Biochemist: What are the two sequences?

Structural biologist: The target, from a Vibrio spore coat protein U domain-containing protein, is: MKFIQFAAPLLLLPSLAFANSSTSVTVGLPDTNCINEAITLATIRLSLNLTDLNGSSANTNTIGISAYDQYGHTLKGYGSISINGKYTKTFEKNFEFASCDEVPKYLVIKNAQGATHPVLATGYITVREESNGMDFYPVPLNINQGNAF

The starting minibinder, 93 residues long, is: GISLKDLSPERVFFILKKKLGALQRFIERFGFKDLAKELKKYLEKNDKKLDNPEGWDESFKDIRKILKKHGAPDHIFEKFDEIEKIFEEYLNN

Biochemist: Where is the site?

Structural biologist: It is mostly target loops, including N36 to L41, parts of D69 to K76, A98, S99, E130 and S131, plus E96 on a strand and the helical D101 and E102. The structures and binding effects here, however believable, are computed rather than measured.

Biochemist: What happens with the binder substitutions L7->I, A22->G, R29->Q and I86->S?

Structural biologist: That variant is predicted to bind much more weakly than the start, which remains the incumbent. No reliable pose emerges. Binder R29, on helix 1, had salt bridges to target D69 and E102, which neutral glutamine cannot make. But L7 and A22 also touched the target, so the blame is unresolved.

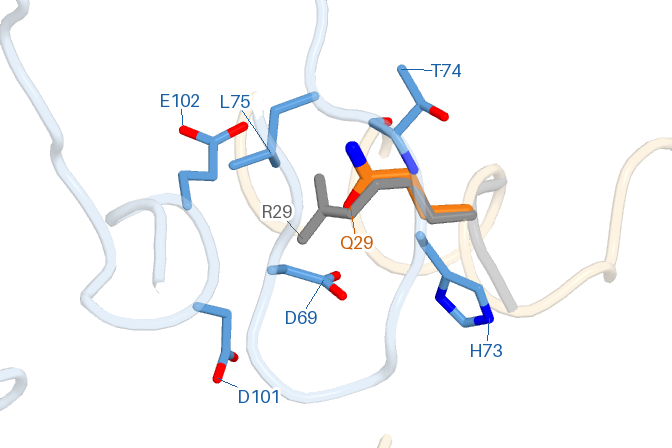
R29->Q overlaid on the earlier pose near target D69, H73, L75, D101 and E102, with the old side chain gray, the new orange and target residues blue. Only one of the repeated predictions is pictured each time, with dashes for its possible hydrogen bonds; the text counts only contacts that most of the models share.

Biochemist: How about R11->F, F26->R, I27->S and F32->L?

Structural biologist: This one outperforms the start in silico and becomes the incumbent. On helix 1, F26 lay against target Y71 and D101; arginine gives up Y71 but pairs with D101's carboxylate, as R29 now does too. Binder F11 only grazes target I39, and positions 27 and 32 make no lasting contact. Charge pairing may explain the gain, though the substitutions come together.

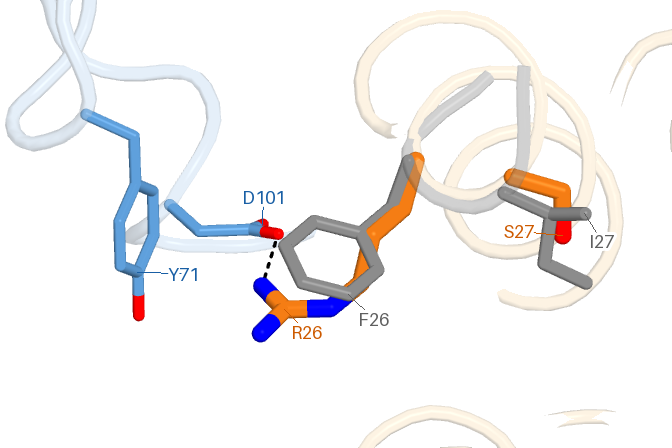
F26->R and I27->S with target Y71 and D101.

Biochemist: And E28->K with R29->Q?

Structural biologist: Predicted binding is far weaker, with no dependable pose. Binder E28 paired with target K76, where lysine would face a like charge, and R29 paired with target D69, D101 and E102. Either loss could be responsible.

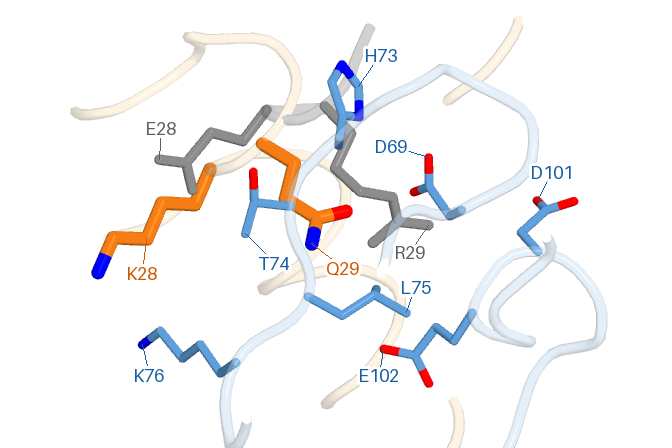
R29->Q and E28->K near target D69, K76, D101 and E102.

Biochemist: What does R26->F do?

Structural biologist: It underperforms the incumbent badly in silico. Phenylalanine returns to target Y71 but cannot form the salt bridge to D101, and binder K79 picking up that aspartate does not compensate. This reversal isolates position 26, suggesting that charge is worth more here than aromatic packing.

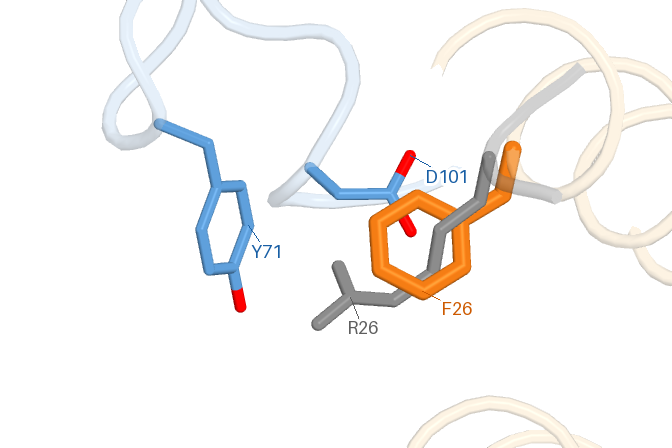
R26->F with target Y71 and D101.

Biochemist: What about K18->R and R29->K?

Structural biologist: The pair is predicted to bind much more weakly, and no convincing pose is found. Binder K18 only brushed target L41 and A98, whereas R29 was extensively engaged. Both charges survive, so perhaps lysine lacks the reach and broad hydrogen-bonding group of arginine at 29, though K18->R could contribute.

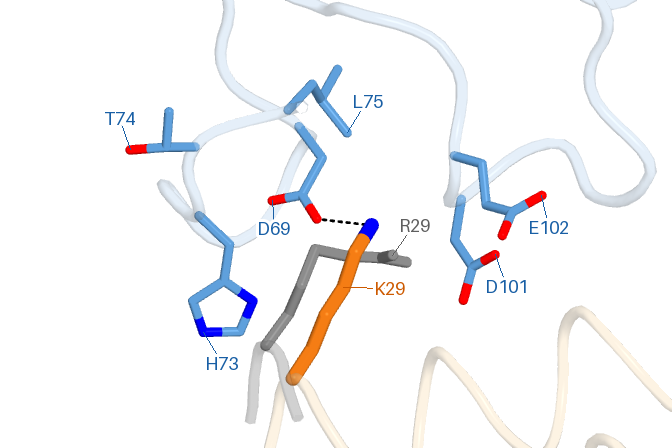
R29->K near target D69, H73, L75, D101 and E102.

Biochemist: How do L16->F and A22->R fare?

Structural biologist: They underperform severely in silico, leaving the pose uncertain. On helix 1, L16 lightly touched target I39, and A22 sat just off target A98, S99 and E102. Larger side chains may not fit at one or both positions.

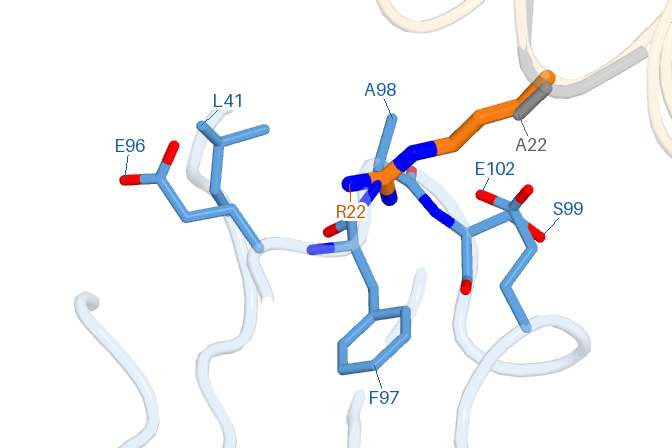
A22->R overlaid on the earlier pose near target A98, S99 and E102.

Biochemist: And S3->K?

Structural biologist: It is predicted to bind more weakly than the incumbent. Neither side chain, in the binder's N-terminal loop, holds a contact with the target. Binder L7 and I15 lose their packing on target I39 and L41, respectively, but the contacts don't reveal why.

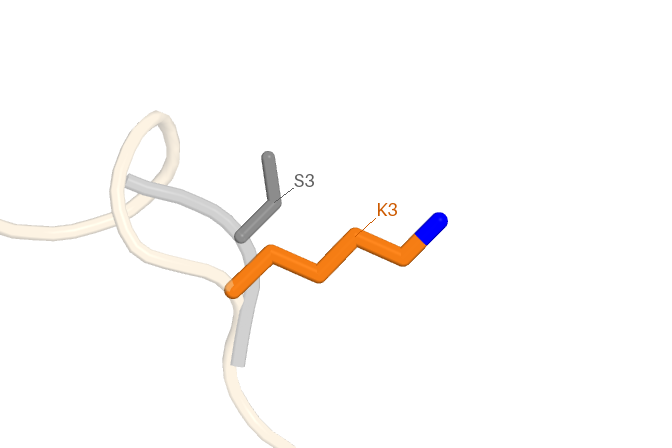
S3->K, with the old binder overlaid on the new pose and no target residue near enough to show.

Biochemist: What comes of F11->G, K19->L, A22->K and K79->L?

Structural biologist: The variant underperforms heavily in silico and has no trustworthy pose. Binder K19, on helix 1, hydrogen-bonded to the backbone of target N36 and A98, which a leucine side chain cannot do. The others made only light contact, but lysine might crowd position 22, so no single cause stands out.

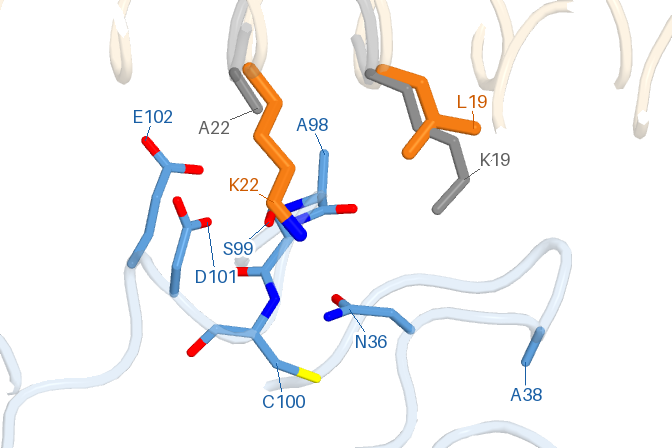
A22->K and K19->L overlaid on the earlier pose near target N36, A98, S99 and E102.

Biochemist: What about F14->K and I15->L?

Structural biologist: Together they are predicted to bind more tightly, giving a new incumbent. On helix 1, K14 just reaches target L41, where phenylalanine had no stable contact. L15 keeps isoleucine's packing on target I39 but leaves L41, which binder F11 takes up. Binder I2 gains I39 and a backbone hydrogen bond to target N36. This nonpolar patch may be better covered, though neither substitution can be credited separately.

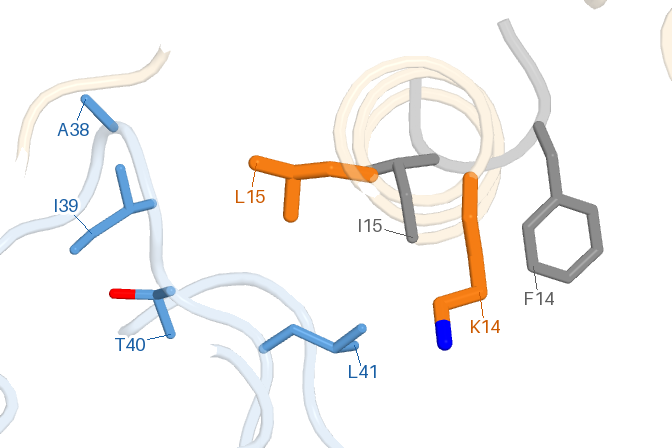
I15->L and F14->K beside target A38 to L41.

Biochemist: And L15->W with R25->Y?

Structural biologist: The prediction is for much weaker binding. Tryptophan lies on target T40 and L41 instead of I39, which binder I2 and L7 also release. Tyrosine at 25 hydrogen-bonds to target D69 but forfeits arginine's salt bridge to E102. Excess bulk, lost charge or both could explain it.

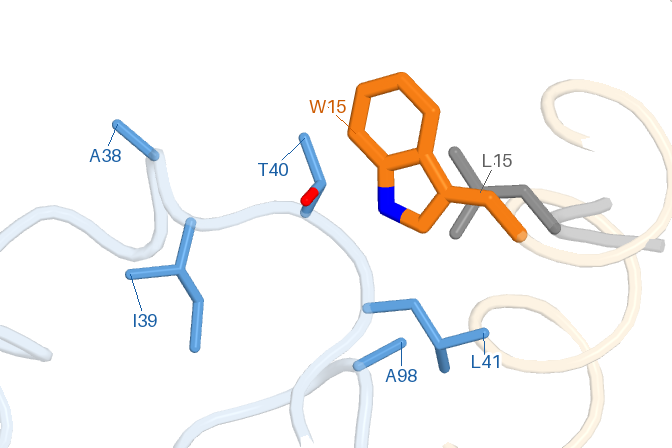
L15->W near target I39, T40 and L41.

Biochemist: How does L4->M with K19->M compare?

Structural biologist: In silico it underperforms by a wide margin. The pose shifts, and binder position 4 loses its faint touch on target A38 and I39. M19 rests against target A98 but lacks lysine's hydrogen bonds to the E37 and A98 backbone and its salt bridge to E37. That fits a need for the amino group, although both variants replacing K19 carry other substitutions.

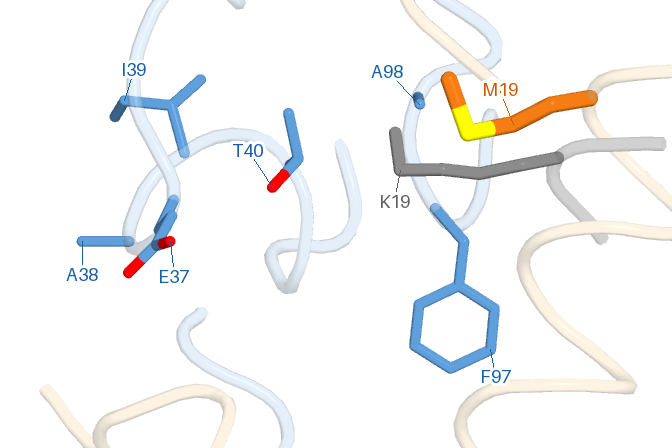
K19->M near target E37, A38 and A98.

Biochemist: What does R29->Y do?

Structural biologist: It is predicted to bind far more weakly. Tyrosine preserves the packing on target H73 and L75, but loses the salt bridges to D69, D101 and E102 and the hydrogen bond to D101's backbone. With this position isolated, packing alone appears insufficient.

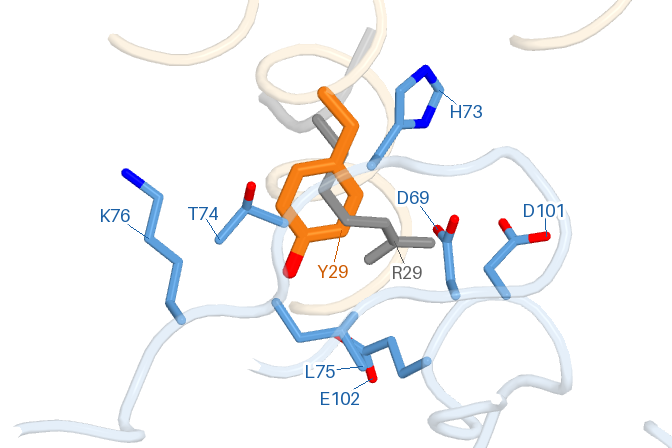
R29->Y among target D69, H73, L75, D101 and E102.

Biochemist: And I86->N?

Structural biologist: It outperforms the incumbent in silico and takes its place. On helix 4, isoleucine pressed against target A38, while asparagine scarcely meets it. Binder K19 gains a hydrogen bond to target T40's backbone, K79 pairs with target D101, and binder E82 no longer sits close to the like-charged target E37. The benefit may therefore be indirect.

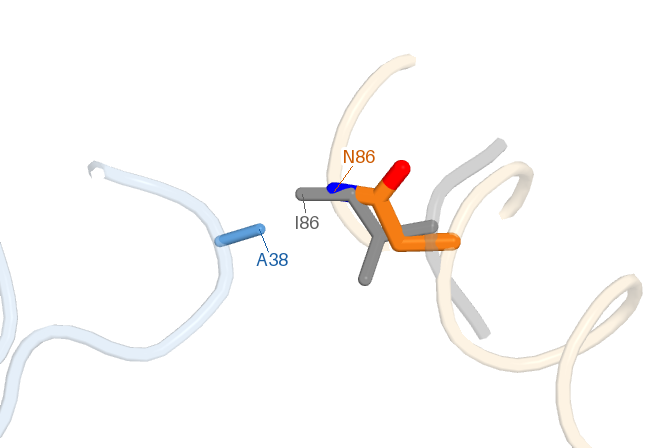
I86->N beside target A38.

Biochemist: What about E88->K and N93->S?

Structural biologist: Predicted binding is essentially unchanged, so the incumbent stays. Neither position, on helix 4 and at the binder's C-terminus, engages the target before or after.

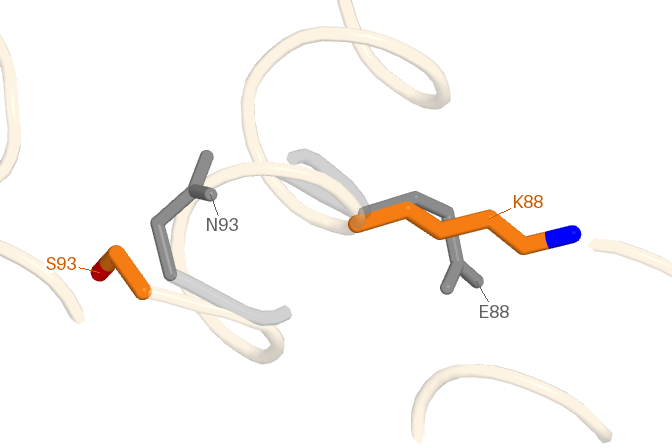
E88->K and N93->S, with no target residue near enough to show.

Biochemist: And I2->H, S3->W, L4->W and R26->N?

Structural biologist: That variant underperforms greatly in silico. Binder W3 settles on target I39, but H2 and W4 lose touch with the target. N26 cannot form arginine's salt bridge to target D101, and R29 loses its own. This agrees with R26->F, though the loop substitutions may also hurt.

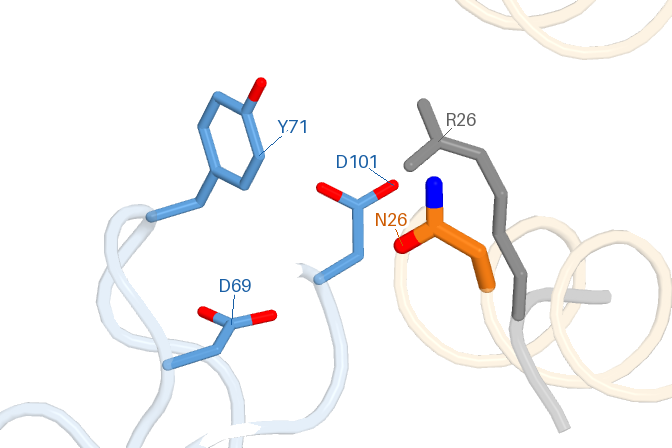
R26->N near target D69, Y71 and D101.

Biochemist: Which design is best overall?

Structural biologist: The one carrying R11->F, F14->K, I15->L, F26->R, I27->S, F32->L and I86->N. It has a confidently modelled interface and is predicted to bind much more tightly than the start: GISLKDLSPEFVFKLLKKKLGALQRRSERFGLKDLAKELKKYLEKNDKKLDNPEGWDESFKDIRKILKKHGAPDHIFEKFDEIEKNFEEYLNN

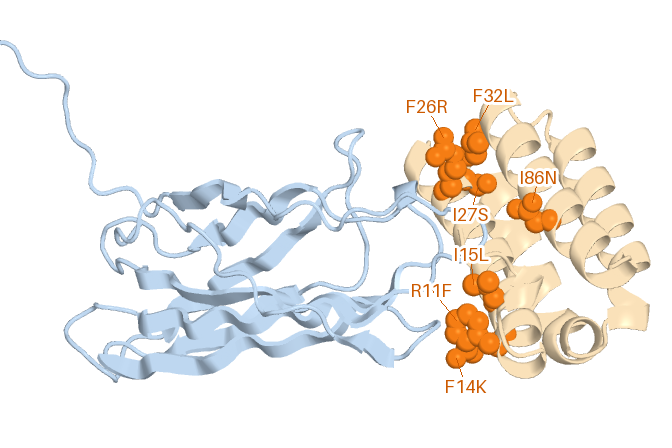
The final complex, target pale blue and binder pale orange, with side chains that differ from the start as orange spheres.

Biochemist: So what does this target want?

Structural biologist: The predictions favor arginines on helix 1 facing the target's acidic D69, D101 and E102. The evidence is clearest for binder R26 and R29, with R25 alongside. They also favor K19 reaching the target backbone, nonpolar I2, L7, F11 and L15 covering target I39 and L41, and asparagine over isoleucine at 86. In the final model, binder K18, E28 and K79 pair with target E96, K76 and E37, respectively, and F30 rests on target Y71 and H73.

The predictions argue against neutral residues at 26 or 29 and lysine at 3. Less certainly, since those substitutions never come alone, they disfavor lysine at 29, nonpolar residues at 19, tryptophan at 15 and replacing the alanine at 22.